# Editing a minibinder against pyridoxamine 5'-phosphate oxidase

Target, pyridoxamine 5'-phosphate oxidase from Chryseolinea: MVPPSHVAFLKLPLSFWLATSSLDNIPEPIKCTGIKFDPDREVFTCFIPLRFMNVGFQHLRENPVIALVVTELHSFESYQYKGNFLSYRPCTEAEVDFQLKYMEEFSDILGSFGHSKMGLYNAYFKYRPIIALDFQVTQVFDQSPRAGTGEKVFA

Starting binder, 69 residues: MKSKFLPELGRNIYLAMGGAEAKEFLEKANGAKPKTASEVLAVVENTEGFKKASDEAKEHIRETFESLE

Folding the sequences together gives this model.
């Protein structure tokens, strides 16, 4: 159950990492280039360059479990959303544009810390095609760096 | 702020994989006190979480920190 306060939080320029796992619990970390959240269905849509999904799809054929971690880049307020894979499709042109705006926002934050702005394009955002991968949330954990890190979140 | 940003970005990757992986990274980062992207990557490469990762995931993780140089 996702708290209502997370809906606004999830619209911030955040860092996103997704993981799939084997049946033996060997994880595969996968960079997401953007997300959208549907609060009525409690479904995340995660944007991922297809080239990053080779091992991820091997896992998803047998294990639908997905974890998504989001982190706010000034406070490091962090949440983990666990759930089950639903489906994937190609991104629309509007979704690609959305990701490029996210890239600009994230790059500005990197620049404020003295880091290269162009590296993100070369590492992640230049690749095509990009998929939109949906998963249904079943659990939420607060992973912020503080006392009580890892506690389950209840709405 | 800058001194926390890079280790917390590293922790962020491992949180997606699991709490044990994130804890291992944080313990080693606290000992090494890395300050640059290359120094954080050296800590990352010295974790069992990284060593067990697929070659594809290792490449993506390296690209993350190399993009910050």
């Amino acid at each position: 159950m996702v708290p209502p306060s997370h809906v606004a939080f999830l619209k911030l320029p955040l860092s996103f990492w997704l993981a799939t796992s084997s049946l033996d619990n060997i994880p595969e970390p996968i960079k997401c280039t953007g997300i959208k959240f549907d609060p009525d269905r409690e479904v995340f849509t995660c944007f991922i360059p297809l080239r990053f999904m080779n091992v991820g799809f091997q896992h998803l054929r047998e294990n639908p479990v997905i974890a998504l971690v989001v982190t706010e880049l000034h406070s490091f307020e962090s949440y983990q959303y666990k759930g089950n894979f639903l489906s994937y499709r190609p991104c629309t042109e509007a979704e690609v544009d959305f990701q490029l705006k996210y890239m600009e926002e994230f790059s500005d934050i990197l620049g404020s810390f003295g880091h290269s702005k162009m590296g993100l394009y070369n590492a992640y955002f230049k690749y095509r095609p990009i998929i939109a991968l949906d998963f249904q949330v079943t659990q939420v954990f607060d992973q912020s760096p503080r006392a009580g890190t890892g506690e389950k979140v209840f709405a | 702020m800058k001194s926390k940003f890079l280790p917390e970005l590293g922790r962020n990757i491992y949180l997606a994989m699991g709490g044990a992986e994130a804890k291992e990274f944080l313990e080693k980062a606290n000992g090494a006190k890395p300050k640059t992207a290359s120094e954080v990557l050296a800590v990352v490469e010295n974790t069992e979480g990284f060593k067990k990762a697929s070659d594809e995931a290792k490449e993506h993780i390296r690209e993350t920190f190399e993009s910050l140089e």

The binder lays helices 1 and 5 across a largely nonpolar target surface that includes Trp17, Pro29, Val69, Phe76 and Leu110. Target Glu28, His115 and Gln143 offer hydrogen bonds. All structures and outcomes here are computed predictions, with no laboratory measurement behind them. Edits always refer to the binder.

## 1. p.Arg11Ile

Binder Arg11, in helix 1, hydrogen-bonds to the target's Gln143 backbone and rests against Pro145. Does p.Arg11Ile improve or worsen binding?

It worsens predicted binding greatly, leaving no reliable pose. A likely reason is that isoleucine's short, nonpolar side chain cannot supply that bond.

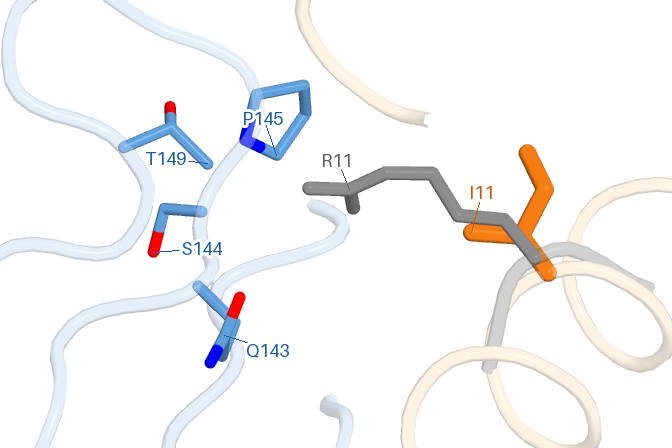
p.Arg11Ile near target Gln143 and Pro145, with the old side chain gray, the new one orange and target residues blue. Only one of the repeated predictions is pictured each time, with dashes for its possible hydrogen bonds; the text goes by what most predictions agree on, which may be fewer bonds.

## 2. p.Arg11Phe + p.Met17Phe

Along helix 1 from Arg11, binder Met17 touches target Pro27 and Pro29. Could p.Arg11Phe + p.Met17Phe give a tighter hold?

No, the predicted hold is looser, and the binder's placement is uncertain. Phenylalanine also lacks arginine's hydrogen-bond donors, though either edit could be responsible.

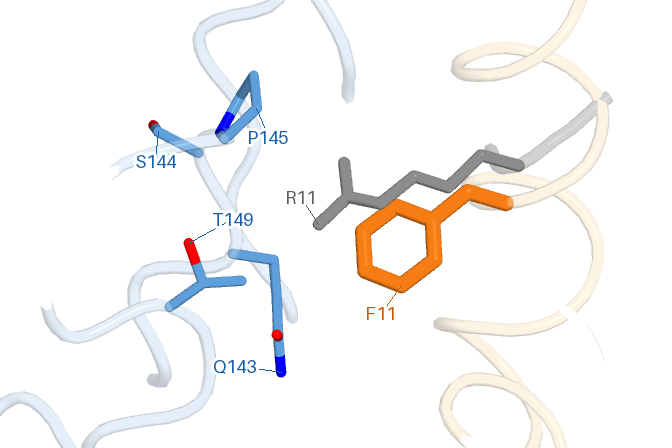
p.Arg11Phe near target Gln143 and Pro145.

## 3. p.Asn12Tyr

Binder Asn12, in helix 1, hydrogen-bonds to target Ser15 and Thr71. What happens with p.Asn12Tyr?

Predicted binding gets much weaker, and no convincing complex emerges. The rigid ring is probably too bulky for this spot.

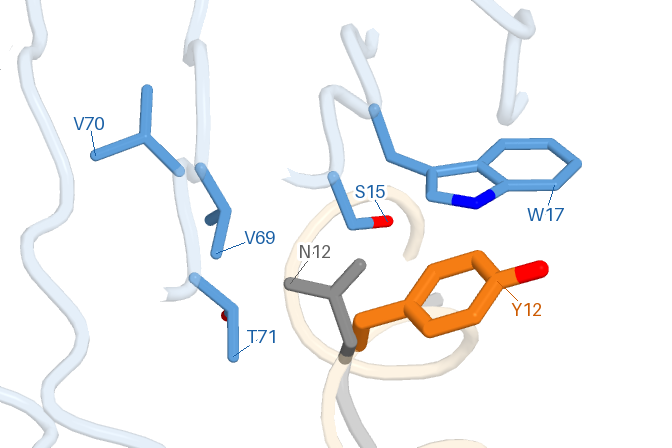
p.Asn12Tyr, laid onto the earlier pose, near target Ser15, Trp17 and Thr71.

## 4. p.Ala57Thr

Binder Ala57, in helix 5, sits against target Pro29. True or false: p.Ala57Thr would boost affinity.

False; predicted affinity goes down. Threonine adds hydrogen bonds to target Glu28 and the Pro29 backbone, but its helix loses packing against target Phe52 and Trp17. The branched side chain may unseat the helix.

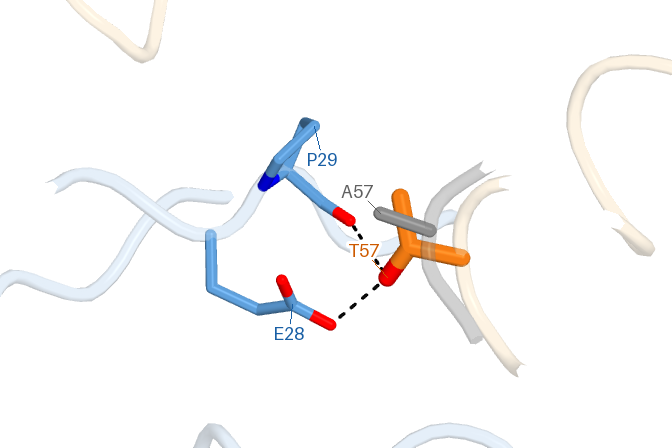
p.Ala57Thr beside target Glu28 and Pro29.

## 5. p.Lys2Gln

Binder Lys2, in the opening loop, touches target Phe113 and hydrogen-bonds to its backbone. Does p.Lys2Gln improve or worsen binding?

Neither; the prediction looks neutral, and the edit is dropped. Glutamine finds no lasting partner, so lysine's contacts seem dispensable, or offset by gains elsewhere.

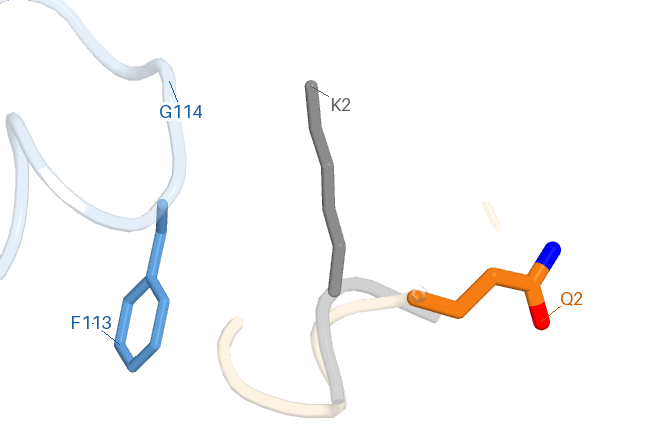
p.Lys2Gln near target Phe113 and Gly114.

## 6. p.Asn12Met + p.Glu56Lys

Binder Asn12 bonds to target Ser15 and Thr71. Binder Glu56, in helix 5, contacts target Phe52 and the Asn54 backbone, close to the similarly charged Glu28. Could p.Asn12Met + p.Glu56Lys tighten the hold?

Yes, the modelled hold is tighter, making this the best design so far. Methionine packs against asparagine's former partners, suggesting that flexible, nonpolar contact can replace those bonds. Lysine trades one like-charged target neighbour for another, Arg51. Neither edit can be credited alone.

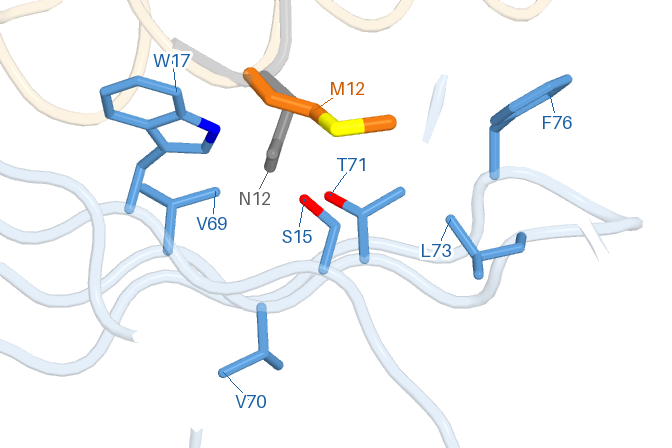
p.Asn12Met among target Ser15, Trp17, Val69 and Thr71.

## 7. p.Glu8Gln

Binder Glu8, in helix 1, leans on target Phe76. What happens if we go with p.Glu8Gln?

Predicted binding is roughly unchanged, and glutamate stays. Glutamine makes the same contact, so the charge probably matters little.

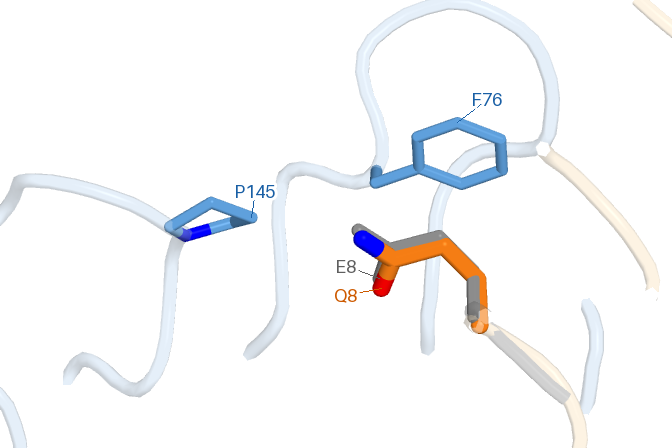
p.Glu8Gln near target Phe76 and Pro145.

## 8. p.Leu9Trp + p.His60Tyr

Binder Leu9 (helix 1) and His60 (helix 5) both touch target Trp17, and the histidine also meets target Lys31 and Phe52. True or false: p.Leu9Trp + p.His60Tyr would raise affinity.

False; computed affinity falls sharply. Tryptophan reaches target Phe106, Leu110 and Tyr124, and tyrosine bonds to the target's Pro29 and Ile30 backbone. These gains do not explain the fall, though binder Arg11 loses its bond to target Ser78, perhaps because the larger rings shift helix 1.

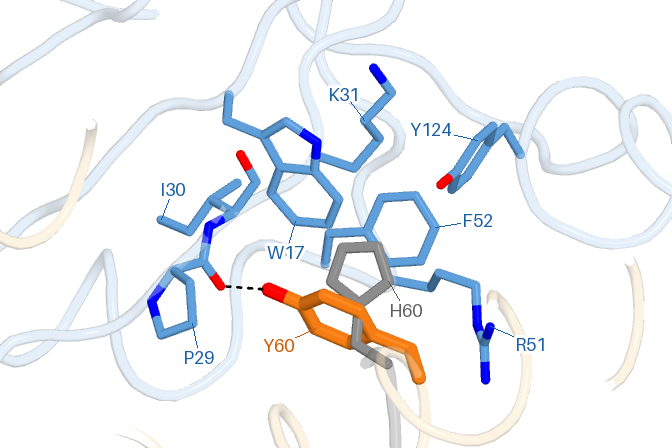
p.His60Tyr among target Trp17, Pro29, Ile30 and Phe52.

## 9. p.Phe5Leu + p.Leu6Gln + p.Met12Lys

In helix 1, binder Phe5 touches target Leu73, Phe76 and Leu110, binder Leu6 meets target His115, and binder Met12 covers target Ser15 and Thr71. Does p.Phe5Leu + p.Leu6Gln + p.Met12Lys help or hurt?

It hurts predicted binding badly, with no dependable pose. Reduced nonpolar packing and a buried lysine charge are plausible causes that this candidate cannot separate.

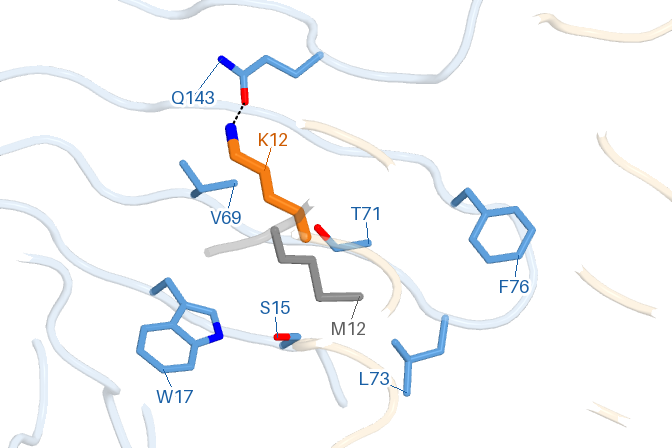
p.Met12Lys among target Ser15, Trp17, Val69 and Thr71.

## 10. p.Lys52Leu

Binder Lys52, in helix 4, only grazes target Ile26. Could p.Lys52Leu give a firmer hold?

Yes, a firmer hold is predicted, and the edit is carried forward. Leucine settles against target Ile26 and Pro27, a nonpolar patch that probably suits it better than a charged residue.

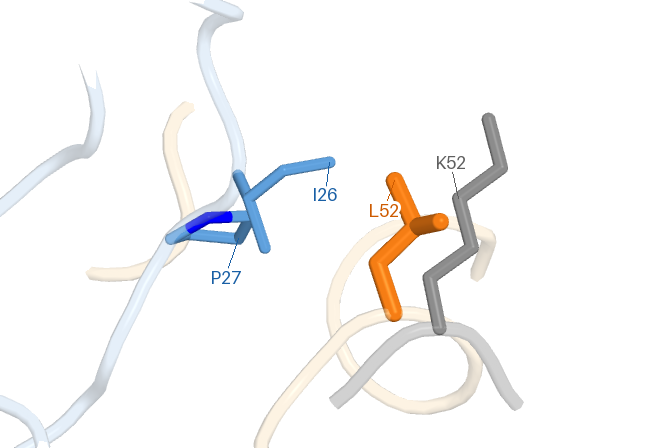
p.Lys52Leu beside target Ile26 and Pro27.

## 11. p.Ser54Asp

Binder Ser54, in the loop before helix 5, hydrogen-bonds to target Glu28 and touches target Val55. What does p.Ser54Asp do to binding?

Modelled binding gets far weaker, and the binder cannot be placed reliably. Aspartate would put a negative charge beside target Glu28, probably turning a hydrogen bond into repulsion.

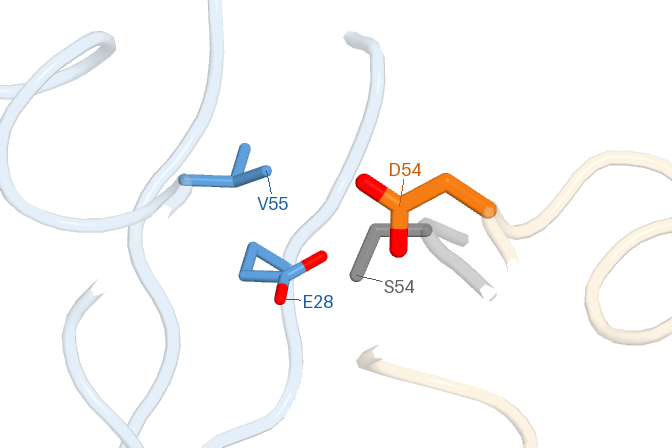
p.Ser54Asp, laid onto the earlier pose, beside target Glu28 and Val55.

## 12. p.Leu68Gly

Binder Leu68, late in helix 5, lies against target Leu110 and His115, its backbone bonding to the latter. True or false: p.Leu68Gly would increase affinity.

False; expected affinity drops steeply, and the pose is unresolved. Glycine removes the nonpolar side chain and may also fray the helix.

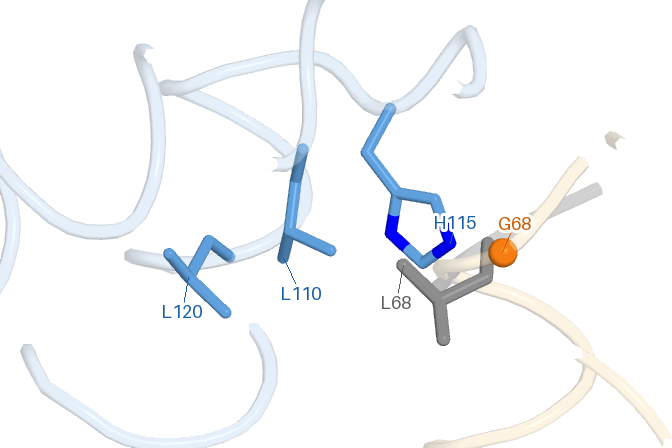
p.Leu68Gly near target Leu110, His115 and Leu120.

## 13. p.Met1Gln

Binder Met1, in the opening loop, has no consistent target contact in the best design so far. Does p.Met1Gln improve or worsen binding?

It improves predicted binding and is kept. Glutamine touches target Phe113, which binder Phe5 releases, while binder Lys2 gains target Gly114 and His115. The loop may now sit more snugly.

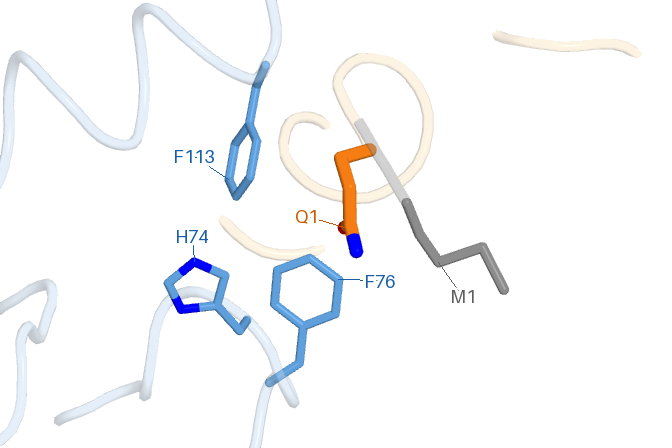
p.Met1Gln near target His74, Phe76 and Phe113.

## 14. p.Tyr14Leu + p.Gly19Ser + p.Lys56Glu

Binder Tyr14 (helix 1), Gly19 (a loop) and Lys56 (helix 5) currently lack stable target contacts. Could p.Tyr14Leu + p.Gly19Ser + p.Lys56Glu strengthen the hold?

Yes, the computed hold is stronger, and all three edits are kept. The restored glutamate brushes target Arg51 and Asn54, the other two remain out of steady contact, and binder Leu68 gains target Ala123. Charge attraction may help, but the contacts offer no clear explanation.

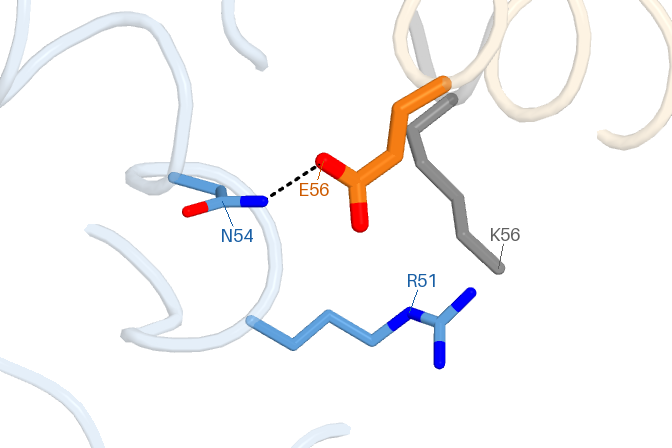
p.Lys56Glu near target Arg51 and Asn54.

## 15. p.Leu26Glu + p.Glu59Asp + p.His60Ser

Binder Leu26, in helix 2, skims target Pro145. In helix 5, binder Glu59 has no regular target partner, and binder His60 touches target Phe52. What happens with p.Leu26Glu + p.Glu59Asp + p.His60Ser?

Predicted binding hardly changes, so none is kept. Neither new acid engages the target, and serine only brushes target Trp17 and Phe52, suggesting that the histidine ring is not essential.

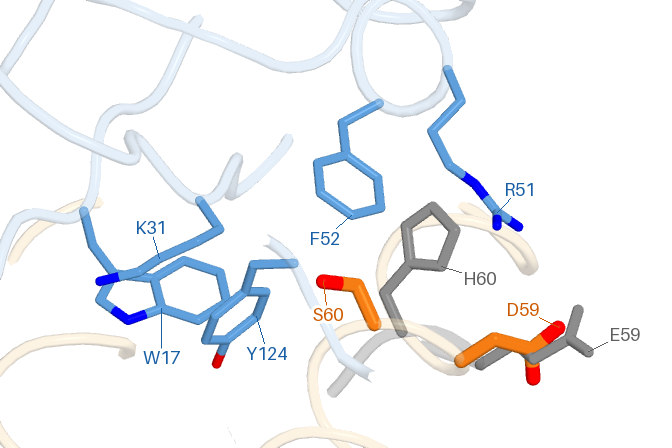
p.His60Ser + p.Glu59Asp with target Trp17, Arg51 and Phe52.

## 16. p.Arg11Asp + p.Met17Val + p.Leu26Met

Binder Arg11 bonds to target Ser78 and the Gln143 backbone, binder Met17 covers target Pro27 and Pro29, and binder Leu26 grazes target Pro145. True or false: p.Arg11Asp + p.Met17Val + p.Leu26Met would boost affinity.

False; predicted affinity is far lower. Aspartate loses arginine's contacts, whereas valine keeps both prolines and methionine just reaches target Gln143. Losing arginine is the likeliest cause, given candidate 1, though the other edits may contribute.

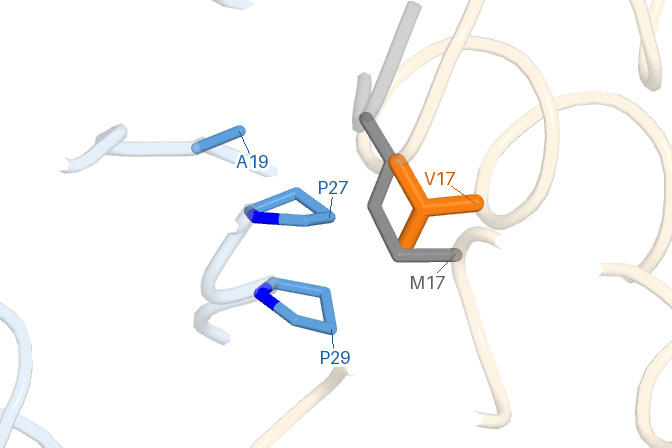
p.Met17Val near target Ala19, Pro27 and Pro29.

## What does this target want from a binder?

The best design overall is candidate 14, predicted to bind far better than the start. It carries p.Met1Gln + p.Asn12Met + p.Tyr14Leu + p.Gly19Ser + p.Lys52Leu.

Final sequence: QKSKFLPELGRMILLAMGSAEAKEFLEKANGAKPKTASEVLAVVENTEGFKLASDEAKEHIRETFESLE

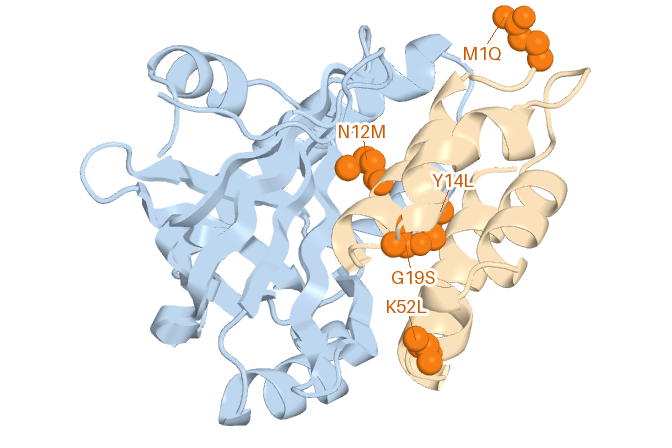
The final complex, with the target pale blue, the binder pale orange and side chains that differ from the start as orange spheres.

The predictions favor a nonpolar face on helix 1, with binder Leu9, Met12, Ile13 and Ala16 around target Trp17. Flexible, uncharged methionine appears to suit position 12, though it is never tested alone. They also favor keeping binder Arg11 for bonds to target Ser78 and Gln143, binder Ser54 for target Glu28, and binder Leu68 for target Leu120 and Ala123. At the edges, binder Leu52 by target Pro27 and binder Gln1 each improve the prediction independently.

In the binder, the predictions argue against replacing Arg11 and against tyrosine at 12, aspartate at 54, threonine at 57, glycine at 68, or larger rings at 9 and 60 together. Glutamine is tolerated at 2 and 8. Added contacts alone do not ensure better predicted binding, so check what an edit displaces as well.